Interviewer: A single phenylalanine sits among the many charged side chains of this mostly helical site, on a ClpA/ClpB-like protein from Microbacterium.

The target sequence is: MESIARFRSTMTTAGRVAATEKSPVSAEHVAFALASESAAEHPVAGRVREYGDLRGWGSGDERRGLAERIGLRRRPACEPTLQREIERAAAGGDPDVRAVLRSMHRRGELVDLSEFVSASGLDLAGWLGADDD

The starting antibody Fv is: VH: DVQLQESGPSLVKPSQTLSLTCSVTGDSIESLPISWIRKFPGNRLEYMGYVSLSGRTKYNPSLKSRISITRDTSKNQYYLDLNSVTTEDTATYYCANYPGTYWGQGTLVTVSA VL: DIVLTQSPATLSVTPGNSVSLSCRASQSVVDVAHWYQQKSHESPRLLIKAATTLQSGIPSRFSGSGSGTDFTLSINSVETEDFGMYFCQQSVLRPRTFGGGTKLEIK

The two are predicted to dock like this:
Amino acid sequence: MESIARFRSTMTTAGRVAATEKSPVSAEHVAFALASESAAEHPVAGRVREYGDLRGWGSGDERRGLAERIGLRRRPACEPTLQREIERAAAGGDPDVRAVLRSMHRRGELVDLSEFVSASGLDLAGWLGADDD
Amino acid sequence: DVQLQESGPSLVKPSQTLSLTCSVTGDSIESLPISWIRKFPGNRLEYMGYVSLSGRTKYNPSLKSRISITRDTSKNQYYLDLNSVTTEDTATYYCANYPGTYWGQGTLVTVSA
Amino acid sequence: DIVLTQSPATLSVTPGNSVSLSCRASQSVVDVAHWYQQKSHESPRLLIKAATTLQSGIPSRFSGSGSGTDFTLSINSVETEDFGMYFCQQSVLRPRTFGGGTKLEIK
Repeated sequence: MESIARFRSTMTTAGRVAATEKSPVSAEHVAFALASESAAEHPVAGRVREYGDLRGWGSGDERRGLAERIGLRRRPACEPTLQREIERAAAGGDPDVRAVLRSMHRRGELVDLSEFVSASGLDLAGWLGADDD
Repeated sequence: DVQLQESGPSLVKPSQTLSLTCSVTGDSIESLPISWIRKFPGNRLEYMGYVSLSGRTKYNPSLKSRISITRDTSKNQYYLDLNSVTTEDTATYYCANYPGTYWGQGTLVTVSA
Repeated sequence: DIVLTQSPATLSVTPGNSVSLSCRASQSVVDVAHWYQQKSHESPRLLIKAATTLQSGIPSRFSGSGSGTDFTLSINSVETEDFGMYFCQQSVLRPRTFGGGTKLEIK
């Protein structure tokens, strides 16, 4: 399975989410997109999905329509800090969403999500450090 | 331990820009955002916004057109600029880290003609 | 914006008695509500994180409970150093918001 294709798929989903709230793509949107691709029963991914659901990011109708018409809609740009980390990862040759999110977390860009996850006794950093197993 | 201290003018005239500095000392390895919070007369607290170490800002929408929070990493300093102030901006201004473990002592800013 | 309503606005208590302070949210904040204490001429001090987690250095007479929209701070056997303002805060949705506060004062 090509890692670039997985990376693009996650970023496409994050773009759809950001578009529904008319905002630039943030690290939080990317984390939600990654969680939406994870196993339904994973506890941290479930908590990350809950974070997004509270924000309306899981709204099905607009997401389904947007997925079918991604080429017809303008995708929002990434926030500058996220864009810089994506570019740094791409310069390394094989971009990985988890690696980008780990870097964003170390930079304090996921503090609200991390607080929400930790309130239930879970560890966002642990989930971001896990391989795709 | 982390220590935060606010500094800046205590009196600002209406229509001017309120500019405050938060100086951070101690263990800066905690790469958490620095927030600005103000307390109005009558004990109402308002979260104004934060800036991360990477420079990402998130502002209270009520202040979005008037607020700027910036930082200088070489000085461990964080800045609040609030434009076009009125007497309603009279408050005690605090800087704090996330999740709110460390707060500055607060500085009272009075907006008066 | 999520509105946090604290009640009562003022609570008079004789030292040694126990009290409960209420914080109600206009919509669910799940479990991410925090409690702060602010004494006269001091900065706010975090007491309880995420509804129930007592912070280091805070006396065990303080405890928190609740989830969703209804949160309670309890002080078992109030001591004279406990008088002051108490605020709840949510950080689930932006902007983060505070309650209007409860003043705990000597009866």

How should we read what follows?

Designer: All structures and binding outcomes here are computed rather than measured. Numbering is sequential along each chain. Binder residues carry VH or VL, and the others, like that phenylalanine, Phe116, belong to the target.

Interviewer: What does VH serine 54 to threonine do, in CDR-H2?

Designer: Predicted affinity is lower. Threonine keeps serine's hydrogen bond to Glu109, but VH Tyr98 loses its bond to Glu115. The added methyl may shift the fit.

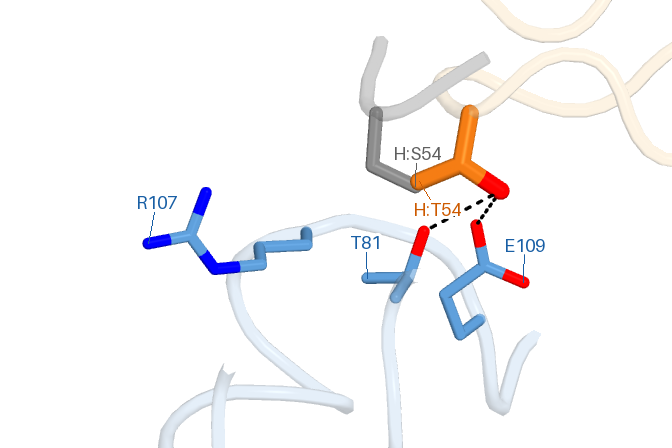
VH serine 54 to threonine near Arg107 and Glu109, with the old side chain gray, the new one orange and target residues blue. These views use one predicted model apiece and draw its polar contacts as dashes; the description keeps to bonds found in a majority of the models.

Interviewer: And VH serine 54 to histidine?

Designer: This mutant is predicted to bind more weakly. Histidine lies against Arg107 and hydrogen-bonds to the backbone of Arg106 and Arg107, which apparently does not repay losing the bond to Glu109.

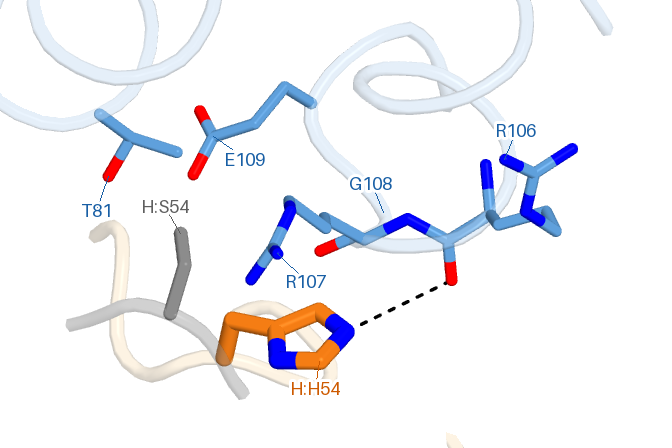
VH serine 54 to histidine, with Arg106, Arg107 and Glu109.

Interviewer: What about VH serine 52 to arginine and arginine 56 to glutamate, with VL valine 32 to threonine and serine 91 to asparagine?

Designer: Predicted binding is about the same, so the starting design remains the current lead. VH Arg52 takes over the salt bridges to Glu79 and Glu109 from VH Arg56, while VH Glu56 puts a like charge near Glu79. VL Thr32 still meets Phe116 but no longer Glu115, which also loses its hydrogen bonds from VL Ser91, VL His34 and VH Tyr98. The relocated positive charge and new packing on Tyr51 and Leu54 may offset those losses.

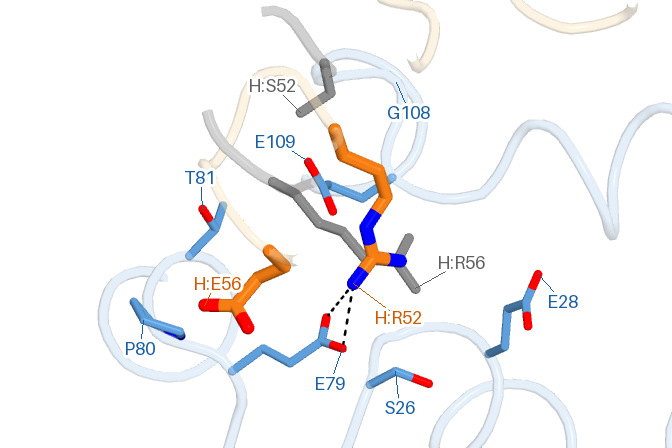
VH arginine 56 to glutamate and serine 52 to arginine, near Glu79 and Glu109.

Interviewer: How does VL valine 32 to phenylalanine fare, in CDR-L1?

Designer: Predicted binding is far weaker. Valine nestles against Glu115 and Phe116, where an aromatic ring may be too bulky. The mutant cannot be placed reliably on the target, so that remains an inference.

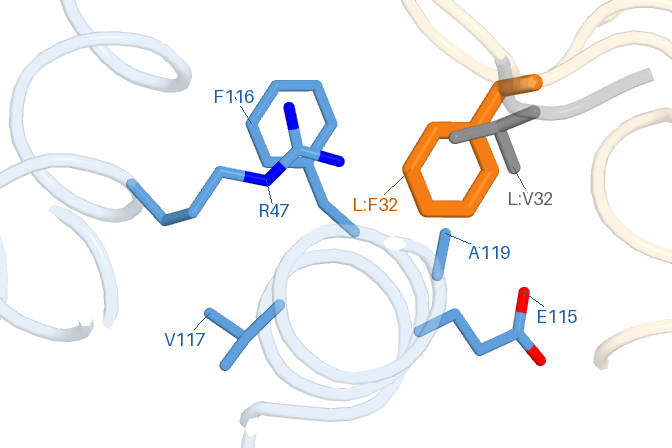
VL valine 32 to phenylalanine, beside Glu115, Phe116 and Ala119.

Interviewer: And VH leucine 53 to phenylalanine with VL aspartate 31 to proline?

Designer: The pair is expected to reduce affinity greatly. VH Leu53 only grazes Arg107, whereas VL Asp31 forms a salt bridge with Arg47. Proline removes that charge and may distort the loop, but the modelled complex is uncertain and neither substitution is tested alone.

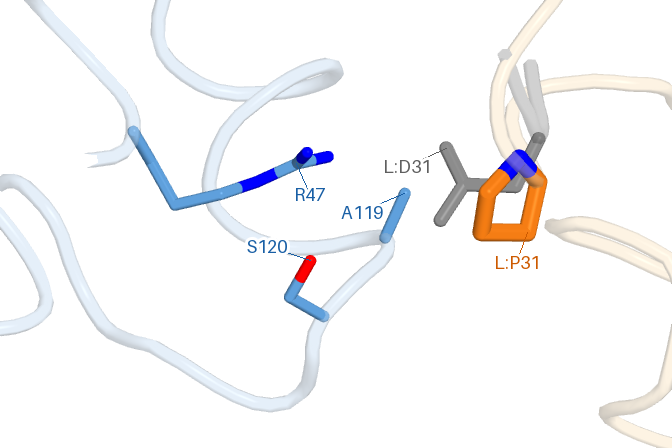
VL aspartate 31 to proline, with Arg47, Ala119 and Ser120.

Interviewer: What happens with VH proline 33 to valine, in CDR-H1?

Designer: It is predicted to bind more tightly and becomes the current lead. Proline hardly reaches Val111, while valine rests against it, plausibly covering that hydrophobic side chain better. VH Leu53 also gains packing and a backbone-to-backbone hydrogen bond with Arg107.

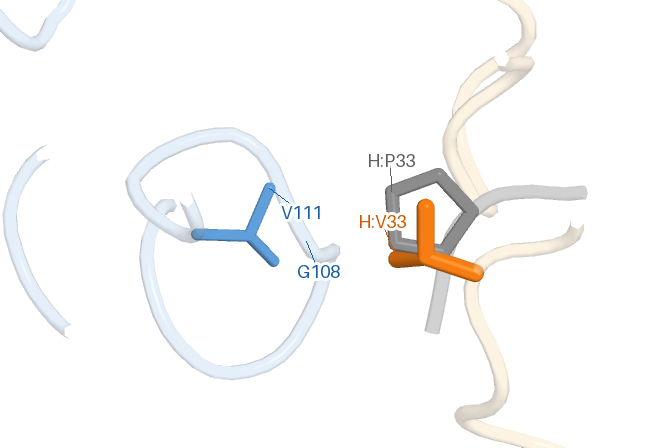
VH proline 33 to valine, near Gly108 and Val111.

Interviewer: What about VL serine 91 to tyrosine, in CDR-L3?

Designer: Predicted affinity is much lower. Serine's hydrogen bond to Glu115 gives way to packing, and Glu115 also loses its hydrogen bond from VH Tyr98 and a salt bridge from VL Arg96. It gains contact with VH Pro99 and a salt bridge from VL Lys49, but these seem poor replacements for the displaced polar network.

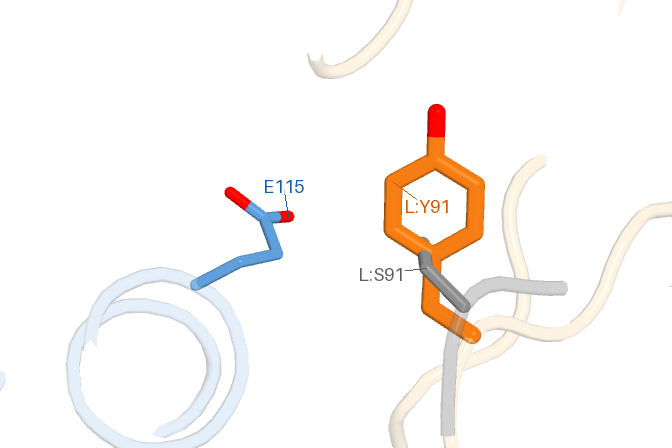
VL serine 91 to tyrosine, beside Glu115.

Interviewer: Suppose VH valine 33 to isoleucine comes with VL aspartate 31 to isoleucine, arginine 94 to lysine and arginine 96 to glycine?

Designer: That mutant is predicted to bind far more weakly, and its placement is unreliable. In the current lead, VH Val33 contacts Val111, VL Asp31 pairs with Arg47, VL Arg94 with Glu28 and Asp112, and VL Arg96 with Asp112 and Glu115. Removing the charges at VL 31 and 96 is a likely cost, though no single substitution can be blamed.

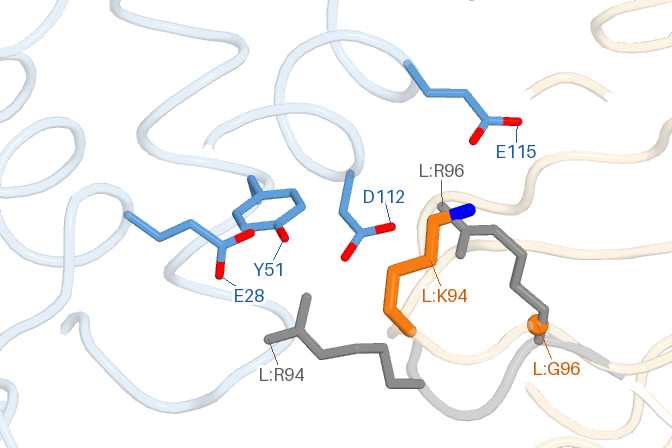
VL arginine 94 to lysine and arginine 96 to glycine, overlaid on the earlier design's pose near Glu28, Asp112 and Glu115.

Interviewer: And VL leucine 93 to valine?

Designer: Predicted binding is much weaker. Leucine lies against Arg55, whereas the shorter valine only brushes Leu54 and Arg55. VH Tyr98 also loses its packing on Glu115. Although VL Val30 and VL Val92 gain contacts, reach seems to matter here.

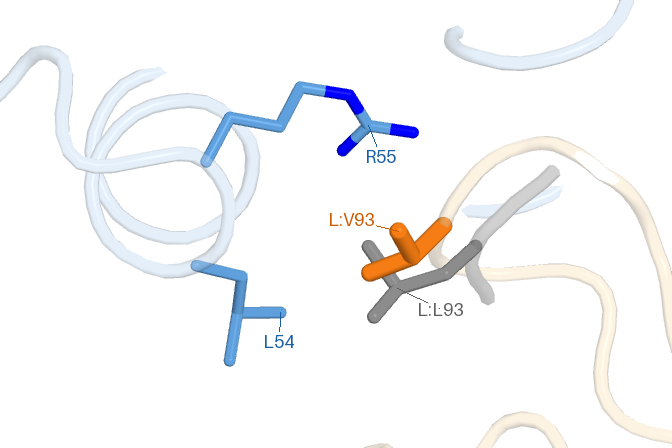
VL leucine 93 to valine, with Leu54 and Arg55.

Interviewer: How about VL leucine 93 to isoleucine with VH tyrosine 50 to glutamate?

Designer: Together they are expected to reduce affinity sharply. Isoleucine keeps the Arg55 contact and adds Leu54, but glutamate gives up tyrosine's packing on Val111 and hydrogen bond to Asp112. Polar links to Arg107, Glu115 and Glu28 disappear elsewhere. An acid near Asp112 is a plausible cause, though the two effects cannot be separated.

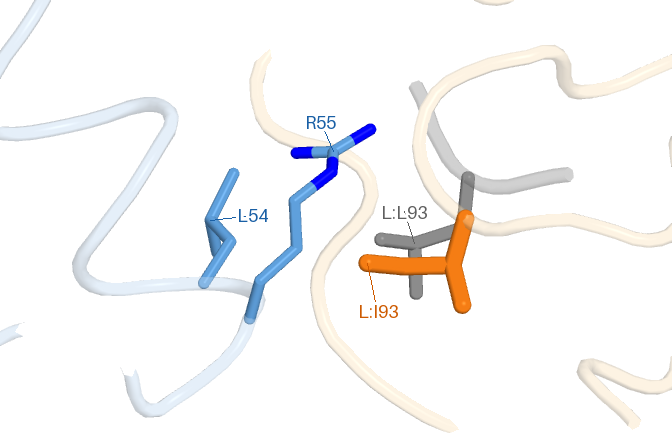
VL leucine 93 to isoleucine, with Leu54 and Arg55.

Interviewer: What comes of VH leucine 53 to asparagine with VL valine 92 to alanine?

Designer: Predicted affinity is higher, and both join the current lead. Alanine keeps the backbone hydrogen bond to Arg55, while asparagine gives up leucine's Arg107 contacts and only skims Arg106 and Gly108. VL Val30 now meets Glu50, and VL Leu93 meets Leu54. The VL loops may settle closer, but the contacts do not clearly explain the gain.

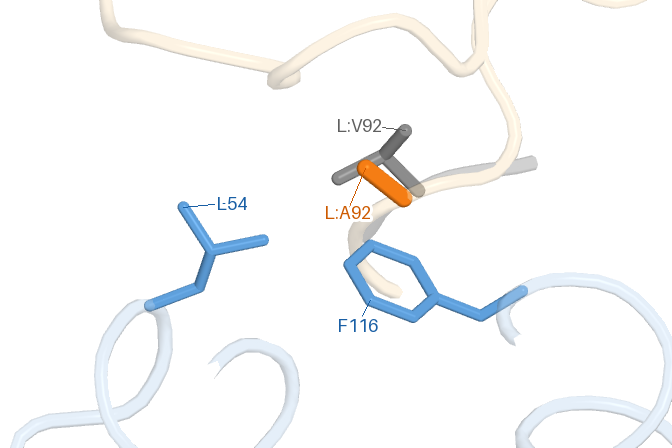
VL valine 92 to alanine, near Leu54 and Phe116.

Interviewer: And VL arginine 96 to lysine?

Designer: Predicted affinity is essentially unchanged, so the current lead keeps arginine. The salt bridge moves from Asp112 to Glu115, suggesting that either positive side chain can serve beside these acids.

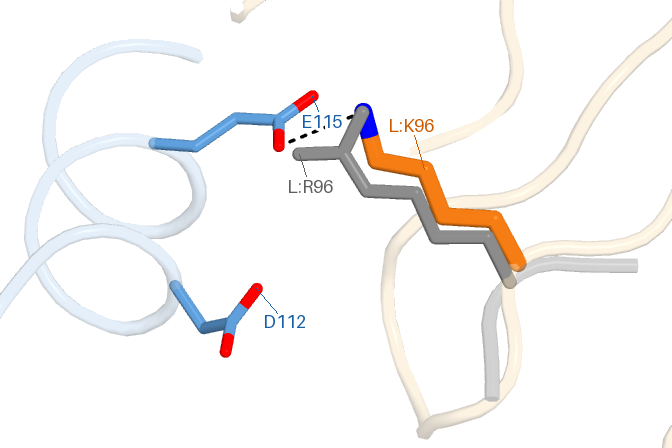
VL arginine 96 to lysine, with Asp112 and Glu115.

Interviewer: What if that substitution accompanies VH serine 52 to asparagine, tyrosine 98 to histidine and threonine 101 to serine?

Designer: Predicted binding is stronger, and all four are carried forward. VH Asn52 keeps serine's contact with Gly108 and adds hydrogen bonds to Glu109 and the backbone of Arg107 and Gly108. In CDR-H3, VH His98 still rests on Val111 and hydrogen-bonds to Glu115, where tyrosine in the preceding lead only packs. VL Lys96 again switches to Glu115, and VH 101 makes no stable contact either way. Since lysine alone is neutral, the new hydrogen bonds are a plausible explanation, without singling out one substitution.

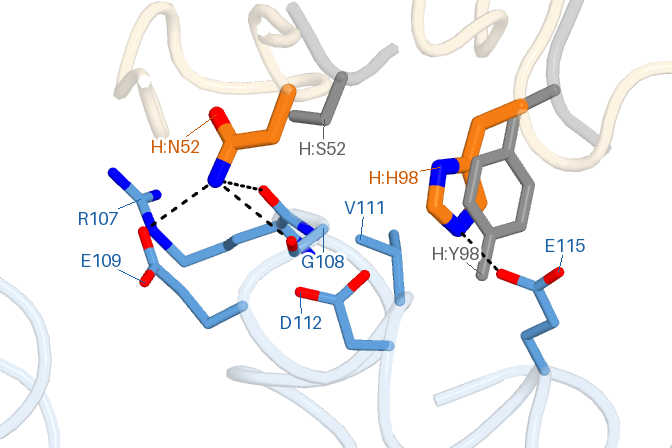
VH tyrosine 98 to histidine and serine 52 to asparagine, with Arg107, Gly108, Glu109, Val111 and Glu115.

Interviewer: What about VH isoleucine 29 to valine with VH serine 31 to asparagine?

Designer: Predicted binding stays about level, and neither is kept. These CDR-H1 positions have no lasting contact with the target before or after. VH Asn53 loses a hydrogen bond to the Arg106 backbone, apparently at little cost.

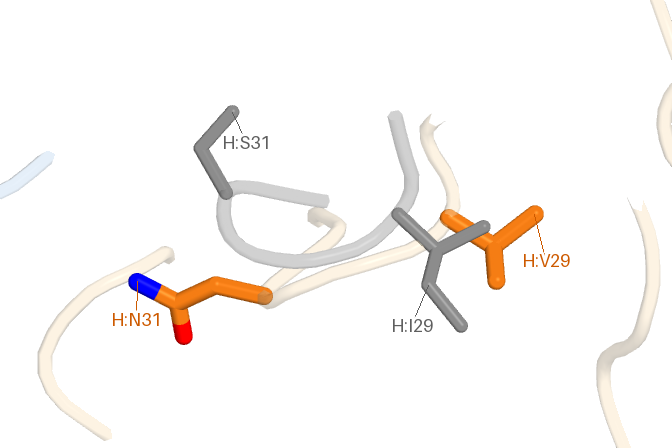
VH isoleucine 29 to valine and serine 31 to asparagine, with no target residue close enough to draw.

Interviewer: Which design comes out best overall?

Designer: The one with VH Val33, Asn52, Asn53, His98 and Ser101, plus VL Ala92 and Lys96. It is predicted to bind far more tightly than the starting design, with a confidently modelled interface.

Its sequence is: VH: DVQLQESGPSLVKPSQTLSLTCSVTGDSIESLVISWIRKFPGNRLEYMGYVNNSGRTKYNPSLKSRISITRDTSKNQYYLDLNSVTTEDTATYYCANHPGSYWGQGTLVTVSA VL: DIVLTQSPATLSVTPGNSVSLSCRASQSVVDVAHWYQQKSHESPRLLIKAATTLQSGIPSRFSGSGSGTDFTLSINSVETEDFGMYFCQQSALRPKTFGGGTKLEIK

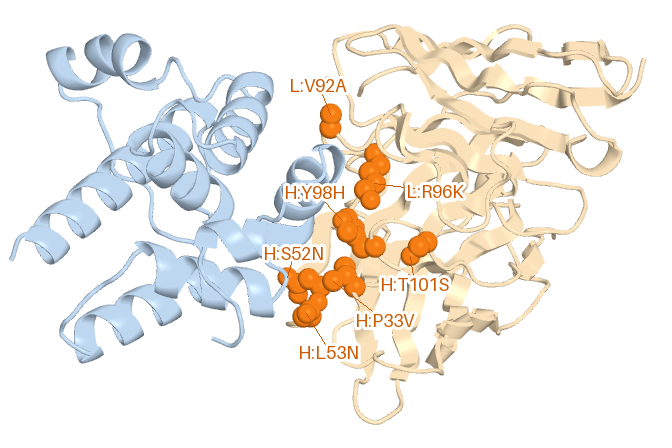
The final complex, with the target pale blue, the binder pale orange and side chains that differ from the start as orange spheres.

Interviewer: So what does this target want from a binder?

Designer: The predictions favor matched charges: VH Arg56 for Glu79 and Glu109, VL Arg94 for Glu28 and Asp112, arginine or lysine at VL 96, and VL Asp31 for Arg47. They also favor hydrogen-bonding side chains, with VL Ser91 and VH His98 at Glu115, VH Tyr50 at Asp112, and VH Asn52 along Arg107 to Glu109.

Hydrophobic contacts appear to need the right size: valine at VH 33 against Val111, valine at VL 32 against Phe116, and leucine at VL 93 reaching Leu54 and Arg55. The predictions argue against aromatic bulk at VL 32 or 91, a shorter side chain at VL 93, and threonine or histidine at VH 54. More tentatively, because the evidence comes from combined substitutions, they discourage an acid at VH 50 and removing the charge at VL 31 or 96.